# A nanobody against a bacterial nucleoside phosphorylase

The starting design was a 123-residue nanobody that rested its CDR3 loop against strands and loops of its target, the pyrimidine/purine nucleoside phosphorylase of Shewanella baltica. All structures and outcomes here were computed rather than measured.

Target sequence: MSLLEQVSVSKKANIYFDGKVASRSVFFADGSKQTLGVVQPGEYEFSTSQGEIMEVISGRFEVLLPETTTWQEFNEGTQFELAANVSFKIRNTAIAEYCCSYL

Starting nanobody: EVQLVESGGGVVQPGRSLRLSCAASGFPISDFYMHWVRQAPGKGLEWIGNISFIGRRTYNPSLKSLVTISRDDSTNTLYLQMNSLRAEDTAIYYCARTYYAFPGMTPRYFDYWGKGTLVTVSS

In silico complex, binder last:
């Protein structure tokens, strides 16, 4: 079991796509932020305003990385990084979870 | 339009060092993941390493002790320093850019490439 320790957690969740994607914001003492997301089956487009690291916590995502045409599979325990100000897509056929770190 | 132009290749003796340059135009290299990749004769593409938009460097573990990647944002130029060159380092060296990075990525599908610069390590 992986734990985030000594963090502040926002009481209000971040809700996207009519609740199909929900995340919780987590703040560390050094001012850095992560979000912990739960994603229902579907296909979703996201964009970045800053650099991000997306880690797959449970399940599996297929990801259409920026400027690519082929979906890449990311299983539990793997991650990918994104530059700021790009768009990408994720899709999943069963409930999956992520942890996003902001750079 | 996006252009990447590598230079600094040539014939070099074993044991020597060489610095390659990649001049970028049409975009600021500080906004992207910038990569070095090489292809030895008759072999597939081998990823050497990258430098992220925040300056973090990541290297192919088999090459980590032999290479250093850097960039100069004021001249929009990416560099590859190679040390203690051996015959197996003979290859065409390319720079490339991506909007993303992940461990174990293969360079086959990178979206922008230079034309390459040939390095021949020979006595």
């Amino acid at each position: 079991m992986s734990l985030l320790e000594q963090v502040s957690v926002s009481k209000k969740a971040n809700i996207y796509f009519d609740g199909k994607v929900a995340s919780r914001s987590v703040f560390f003492a050094d001012g850095s932020k992560q979000t912990l997301g739960v994603v229902q089956p579907g296909e979703y487009e996201f964009s970045t305003s800053q650099g991000e690291i997306m880690e797959v916590i449970s399940g599996r995502f297929e990801v259409l990385l920026p400027e690519t045409t082929t979906w890449q599979e990311f299983n539990e325990g793997t991650q990918f990084e994104l530059a700021a100000n790009v768009s990408f897509k994720i899709r999943n056929t069963a409930i999956a979870e992520y942890c996003c770190s902001y750079l | 339009e996006v252009q990447l132009v590598e230079s600094g290749g040539g014939v070099v003796q074993p044991g020597r060092s060489l610095r390659l340059s990649c001049a970028a135009s049409g975009f600021p290299i500080s906004d992207f993941y910038m990569h070095w990749v090489r292809q030895a004769p008759g072999k597939g593409l081998e990823w050497i390493g990258n430098i992220s938009f925040i300056g973090r460097r990541t290297y192919n573990p088999s090459l980590k002790s032999l290479v250093t990647i850097s960039r100069d944002d004021s001249t929009n130029t990416l560099y590859l320093q190679m040390n203690s060159l051996r015959a197996e380092d003979t290859a065409i060296y390319y720079c490339a850019r991506t909007y993303y990075a992940f461990p174990g990525m293969t360079p086959r599908y990178f979206d922008y490439w230079g034309k390459g610069t040939l390095v021949t390590v020979s006595s």

We count residues sequentially along each chain, without an antibody numbering scheme. In CDR3, the backbones of Tyr99 and Ala101 hydrogen-bonded to those of target Ala83 and Glu81. Binder Tyr99, Tyr100 and Phe102 covered a largely nonpolar surface including Leu65, Pro66, Phe74, Phe80 and Val86. Tyr33 in CDR1 and Arg56 in CDR2 both engaged target Glu81, while Phe53, also in CDR2, lay against target Gly51, Ala83 and Leu103.

## 1. Y99L

Binding to the target under Y99L was predicted to improve. Leucine kept the tyrosine's contacts with target Pro66, Glu67 and Val86 and the backbone bond to Ala83. It added packing against Ala83, and binder Ile54 reached target Leu103. The smaller side chain may have fitted this site more comfortably. This variant became the current lead.

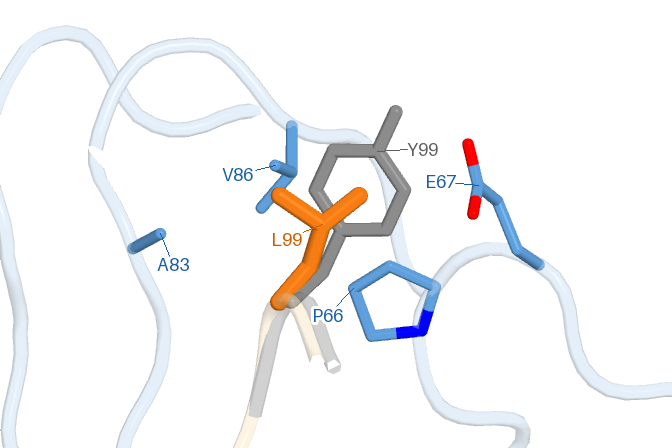
Y99L beside target Pro66, Glu67, Ala83 and Val86, with the old side chain gray, the new one orange and target residues blue. The close-ups each come from a single predicted structure, whose polar contacts are dashed; the discussion ignores those that don't recur across predictions.

## 2. Y33H/I54M/F102L

The Y33H/I54M/F102L variant was predicted to associate far less readily than the current lead. Binder Tyr33 had hydrogen-bonded to target Glu81, Ile54 had touched Leu103, and Phe102 had lain among Leu65, Gln72, Phe74 and Phe80. The variant could not be placed reliably, so we could not tell which replacement mattered.

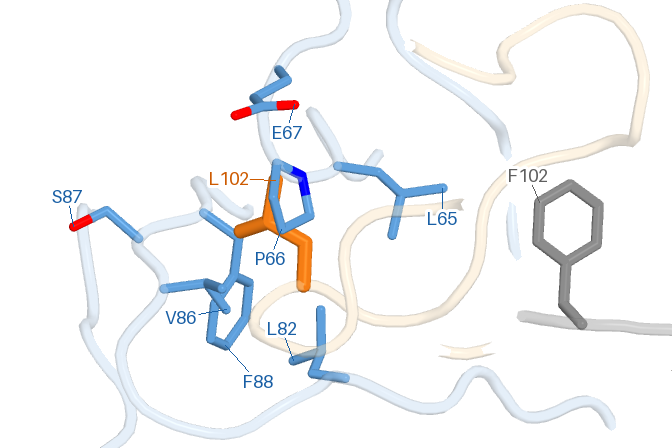
F102L laid onto the earlier pose, near target Leu65, Leu82, Val86 and Phe88.

## 3. Y33F/I54T/T98S

Once Y33F/I54T/T98S was introduced, the nanobody became a far weaker binder in the prediction. Phe33 still touched target Glu81 but lacked the hydroxyl to hydrogen-bond with it, and no longer met Leu82 or Ala83. Binder Thr54 kept the contact with target Leu103, and position 98 had no lasting contact before or after. The missing hydroxyl was a plausible cause, though it was never tested alone and neighbouring contacts also shifted.

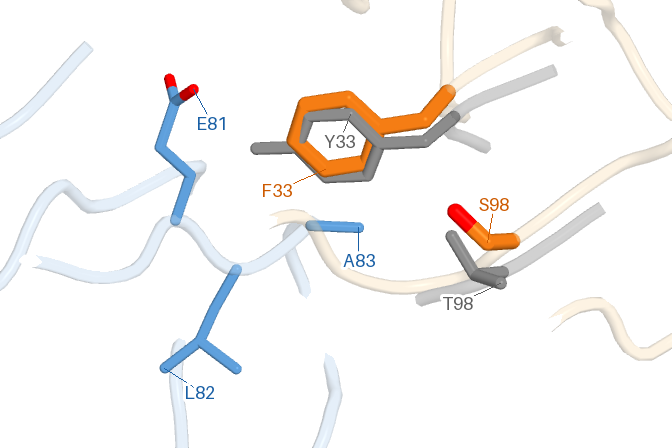
Y33F and T98S, with target Glu81, Leu82 and Ala83.

## 4. Y100F

Predicted binding under Y100F was roughly preserved. Either ring lay against target Leu65, Pro66 and Thr68, suggesting that this hydroxyl contributed little. Elsewhere, binder Tyr109 gained a hydrogen bond to target Gln72, while Phe53 lost its packing against target Leu103, as did Leu99 against Ala83. The replacement was not kept at this step.

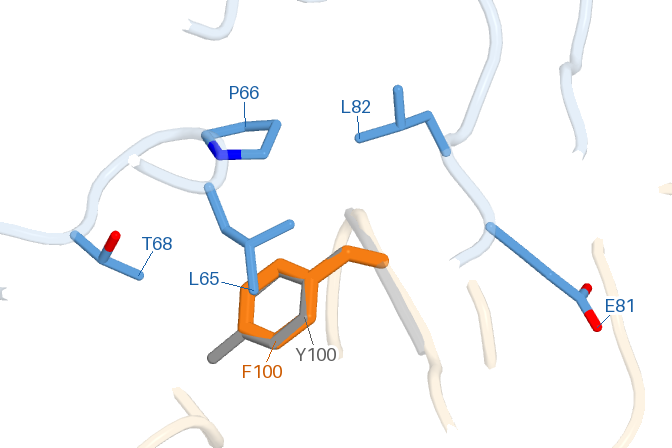
Y100F beside target Leu65, Pro66 and Thr68.

## 5. Y33K

The Y33K variant was expected to associate much less readily than the current lead. Lysine might seem a natural partner for target Glu81, but no dependable complex emerged. Tyrosine had supplied both a hydrogen bond and a broad face against target Glu81, Leu82 and Ala83, which a flexible, charged chain apparently could not replace.

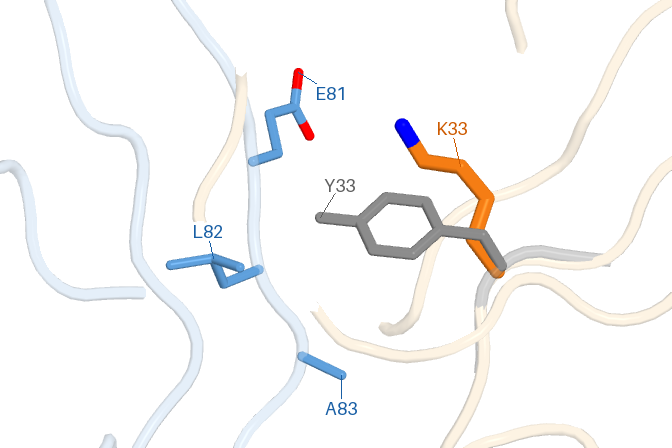
Y33K laid onto the earlier pose, beside target Glu81, Leu82 and Ala83.

## 6. F53Y/L99G/A101V

With F53Y/L99G/A101V in place, the nanobody was modelled as a far weaker binder. Its position on the target became uncertain. Glycine removed the side chain that had met target Pro66 and Val86, and may have loosened the stretch bonded to the target's backbone. The other replacements could also have contributed.

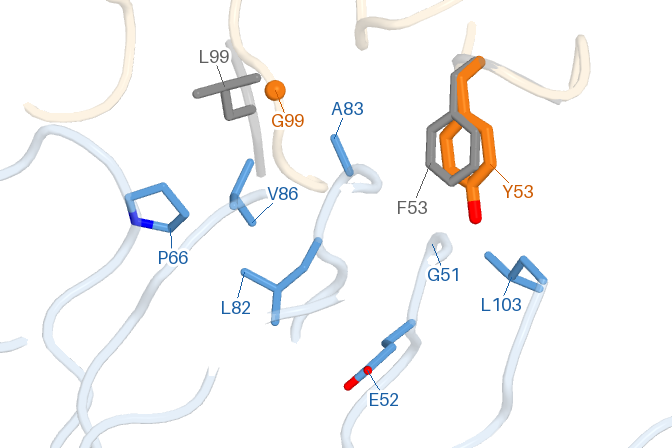
L99G and F53Y laid onto the earlier pose, near target Gly51, Pro66, Ala83, Val86 and Leu103.

## 7. F53E

Computed binding under F53E was severely impaired. Phenylalanine had rested on target Gly51, Ala83 and Leu103, whereas the glutamate variant found no convincing placement. A carboxylate is costly to take out of water, and these uncharged neighbours probably offered little in return.

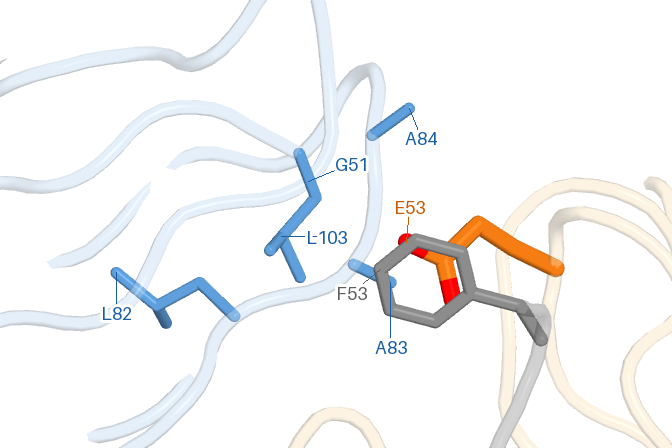
F53E near target Gly51, Ala83 and Leu103.

## 8. D111N

The D111N variant was predicted to associate far more readily than the current lead. Consider the charges: Asp111 in CDR3 had sat close to target Glu67, negative beside negative. Asparagine, similar in shape but neutral, hydrogen-bonded to the backbone of Glu67, and binder Arg97 gained a salt bridge to its side chain. Removing a repulsion had apparently made way for attractions. The current lead now carried Y99L/D111N.

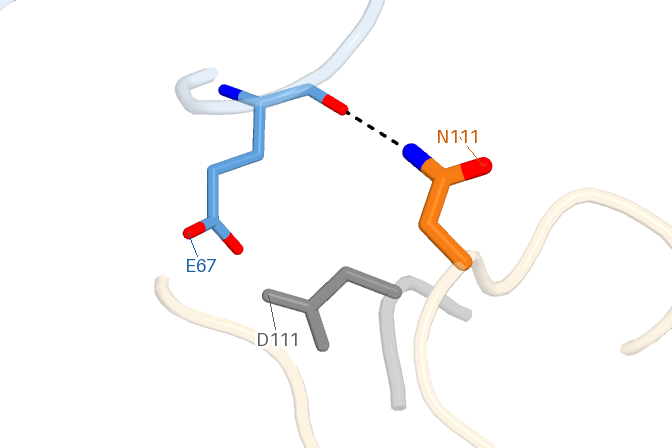
D111N beside target Glu67.

## 9. L99F/Y100T/A101R

Once L99F/Y100T/A101R went in, predicted binding became far weaker. The original residues had covered the target loop from Leu65 to Thr68 and bonded to the backbones of Glu81 and Ala83. Changing their shapes together may have disrupted that fit, but there was no trustworthy structure to show how.

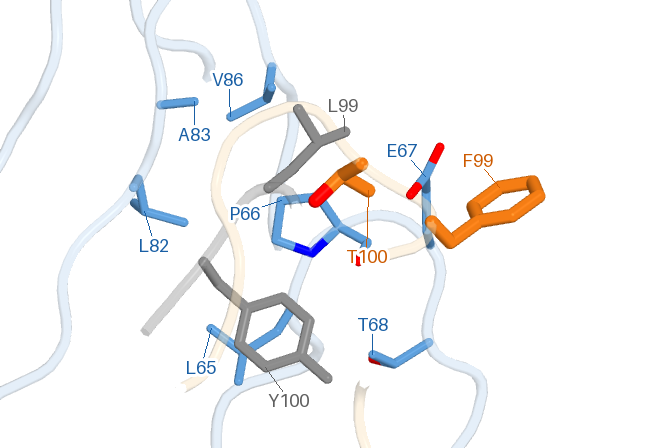
L99F and Y100T laid onto the earlier pose, near target Leu65, Pro66, Thr68 and Val86.

## 10. Y100N

Binding under Y100N was predicted to be greatly impaired. The small polar amide replaced a ring that had covered target Leu65, Pro66 and Thr68, and the binding mode became unclear. Since phenylalanine had been tolerated here, the ring's broad surface seemed to be what counted.

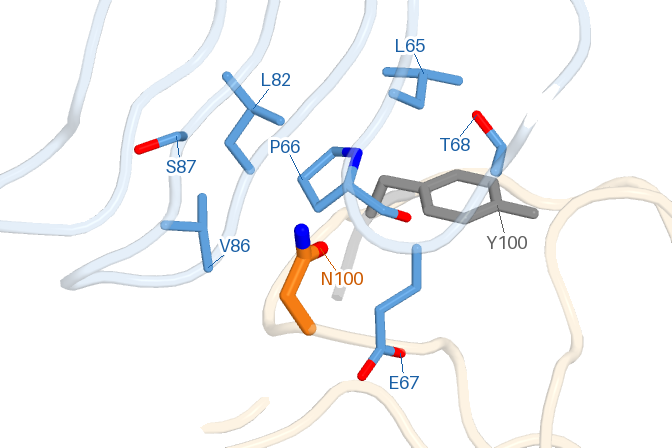
Y100N laid onto the earlier pose, near target Leu65, Pro66 and Thr68.

## 11. A101T

The A101T variant was expected to associate about as readily as the current lead. Threonine kept the backbone hydrogen bond to target Glu81 and added packing against it, without evident benefit. This position seemed to work mainly through its backbone, and alanine stayed.

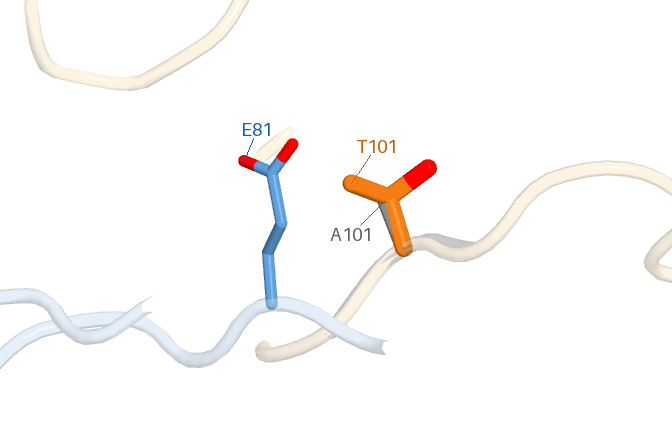
A101T beside target Glu81.

## 12. R56Y

Once R56Y was introduced, the nanobody became a weaker binder in the model. Arginine had formed a salt bridge with target Glu81, while tyrosine made no persistent contact. Losing that charge pair was the likely cost.

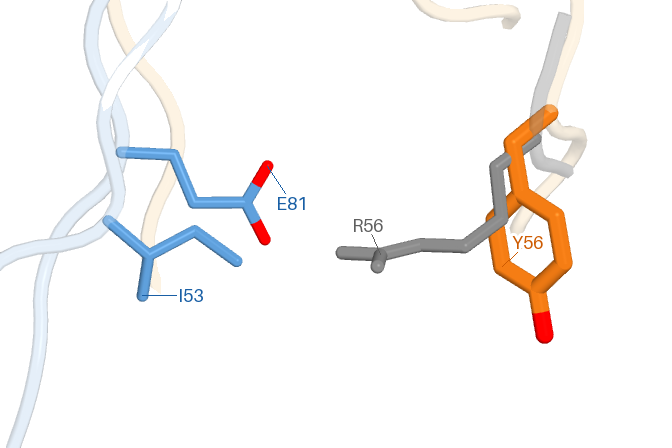
R56Y with target Ile53 and Glu81.

## 13. Y33N/Y100H/A101G

Modelled binding under Y33N/Y100H/A101G was sharply impaired, and no reliable arrangement emerged. The tyrosines facing target Glu81 and Pro66 both gave way to smaller polar residues, while glycine made a hydrogen-bonded stretch of backbone more flexible. Any of these could have hurt.

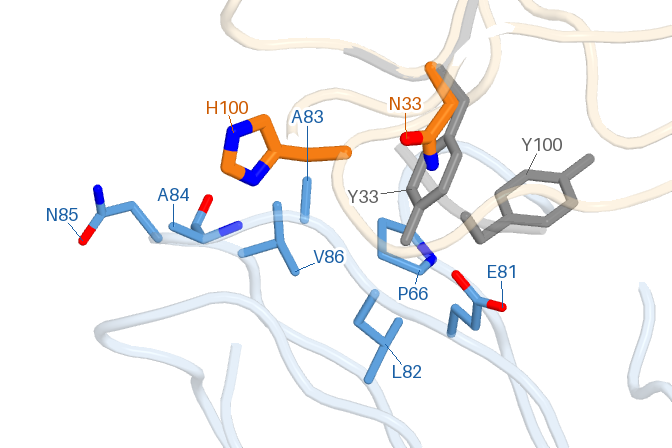
Y100H and Y33N laid onto the earlier pose, near target Pro66, Glu81, Leu82 and Ala83.

## 14. F53P/Y100F/Y109L

The F53P/Y100F/Y109L variant was predicted to associate more readily than the current lead. Leu109 in CDR3 settled against target Gln72, where the lead's tyrosine had made no steady contact, and Phe100 kept the earlier ring's partners. Pro53 only grazed target Ala83, and binder Ile54 left target Leu103.

So the ring at 53 was dispensable here, suggesting that the trouble in step 7 had come from glutamate itself. No single replacement could be credited with the gain, and all three were carried forward.

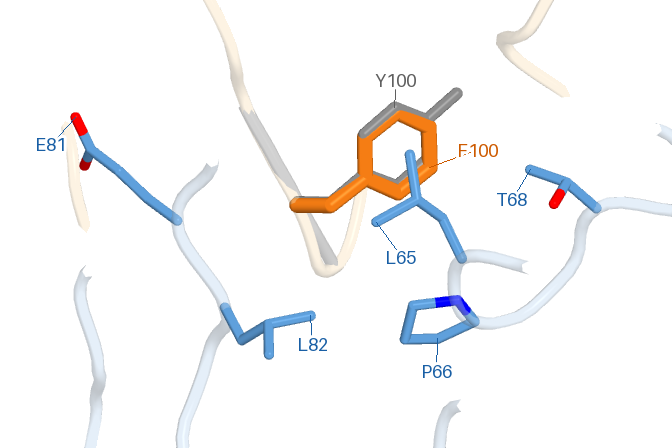
Y100F with target Leu65, Pro66, Thr68, Glu81 and Leu82.

## 15. L99I

With L99I in place, the nanobody was predicted to be a weaker binder. Isoleucine kept the contacts with target Pro66, Glu67 and Val86 and the backbone bond to Ala83, but lost the packing against Ala83. That packing had vanished without penalty in step 4, so the contacts did not fully explain the result. Branching nearer the backbone may have fitted less well.

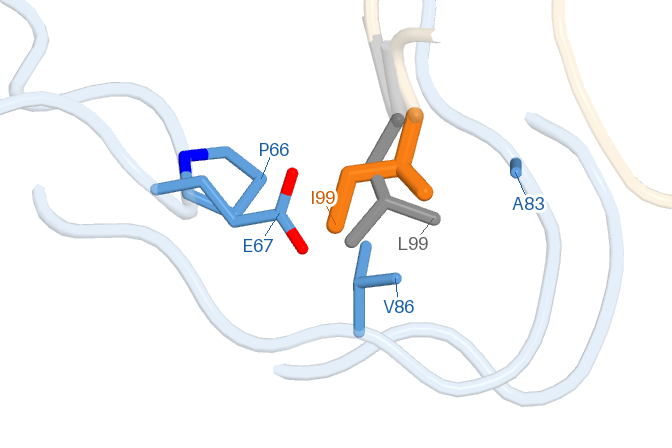
L99I beside target Pro66, Glu67, Ala83 and Val86.

## 16. L99H/F100Y/F102I

Predicted binding under L99H/F100Y/F102I was heavily impaired. His99 traded packing against target Ala83 for a hydrogen bond to Glu67, and Tyr100 kept the ring's usual contacts. Ile102 still met target Phe74 and Phe80 but no longer reached Leu65 or Gln72. Reduced coverage probably mattered, although this step could not apportion the loss.

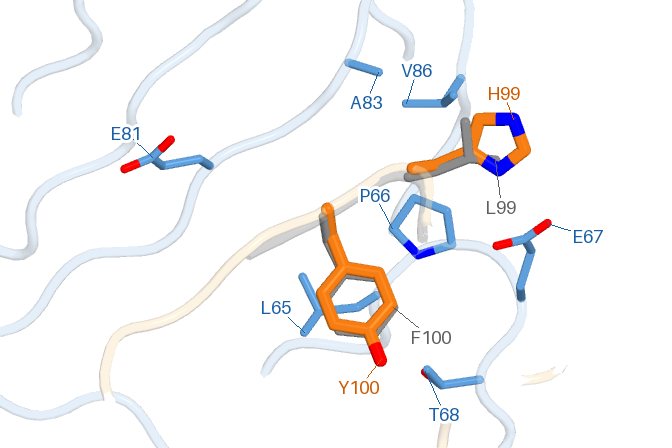
L99H and F100Y beside target Leu65, Pro66, Glu67, Thr68 and Ala83.

## 17. L99H

The variant with L99H alone was expected to associate less readily than the current lead. Histidine again hydrogen-bonded to target Glu67, but binder Arg97 lost its salt bridge to that residue, apparently a poor exchange. The decline was smaller than in step 16, suggesting that the other replacements, most plausibly F102I, had added to it there.

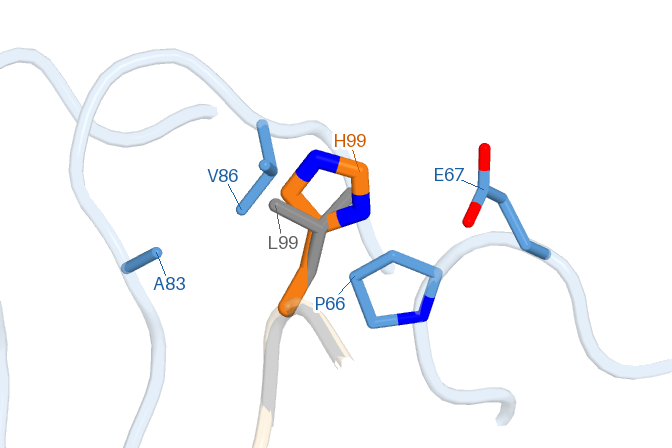
L99H beside target Pro66, Glu67, Ala83 and Val86.

## 18. F102H

Once F102H was introduced, the nanobody became a far weaker binder in the calculation. It had no well-defined position on the target. Histidine kept a ring, but a smaller, more polar one, probably ill suited to the greasy patch of target Leu65, Phe74 and Phe80.

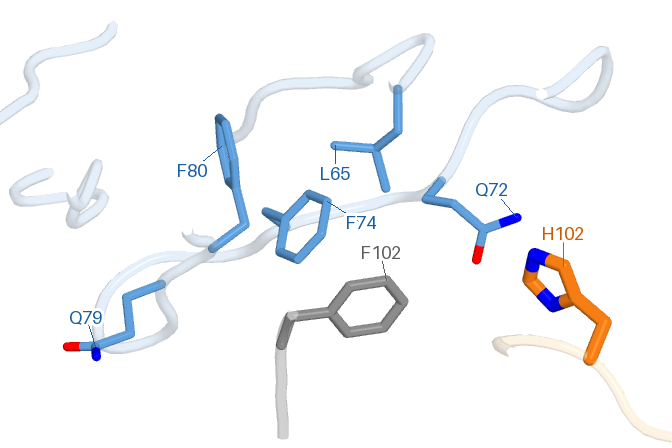
F102H laid onto the earlier pose, near target Leu65, Gln72, Phe74 and Phe80.

## 19. R97Y

Binding under R97Y was predicted to be severely impaired. Tyrosine could not reproduce this CDR3 arginine's salt bridge to target Glu67, and the complex could not be modelled with confidence. Both the lost charge and a disturbance of the loop by the bulky ring were possible causes.

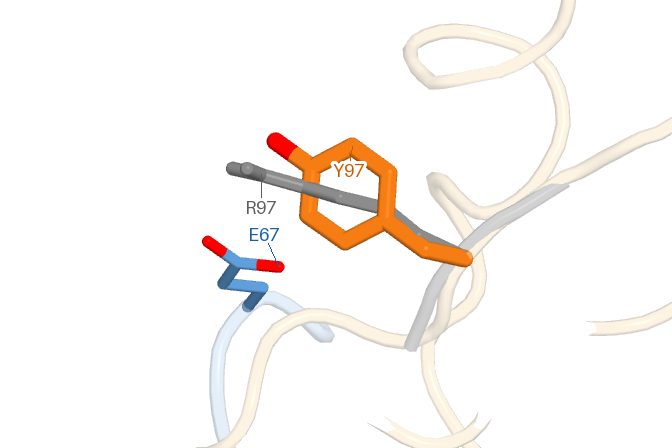
R97Y laid onto the earlier pose, beside target Glu67.

## The resulting design and what this target wants

The best design came from step 14 and carried F53P/Y99L/Y100F/Y109L/D111N. It was predicted to bind far better than the starting nanobody, and its interface was modelled with confidence.

Final sequence: EVQLVESGGGVVQPGRSLRLSCAASGFPISDFYMHWVRQAPGKGLEWIGNISPIGRRTYNPSLKSLVTISRDDSTNTLYLQMNSLRAEDTAIYYCARTLFAFPGMTPRLFNYWGKGTLVTVSS

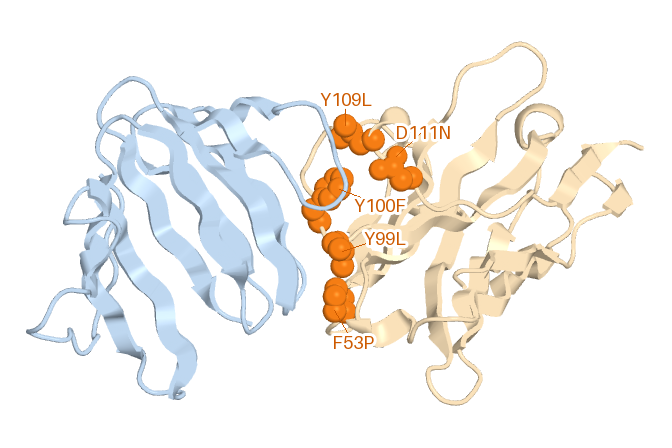
The whole final complex, with the target pale blue, the binder pale orange and side chains that differ from the start as orange spheres.

First, the predictions favored a CDR3 that paired its backbone with target Glu81 and Ala83 while covering the nonpolar surface nearby. In the binder, that meant leucine at 99 against target Pro66 and Val86, phenylalanine or tyrosine at 100 over Leu65 and Pro66, and phenylalanine at 102 against Phe74 and Phe80. Alanine or threonine served at 101.

Second, they favored partners for the target's glutamates: binder Tyr33 and Arg56 for Glu81, and Arg97 with a neutral Asn111 for Glu67. Binder Pro53 and Leu109 belonged to the best combination, but their separate value remained unknown.

Finally, they argued against negative charge at binder positions 53 and 111, small polar residues at 100 and 102, lysine at 33, isoleucine or histidine at 99, and giving up either arginine's salt bridge.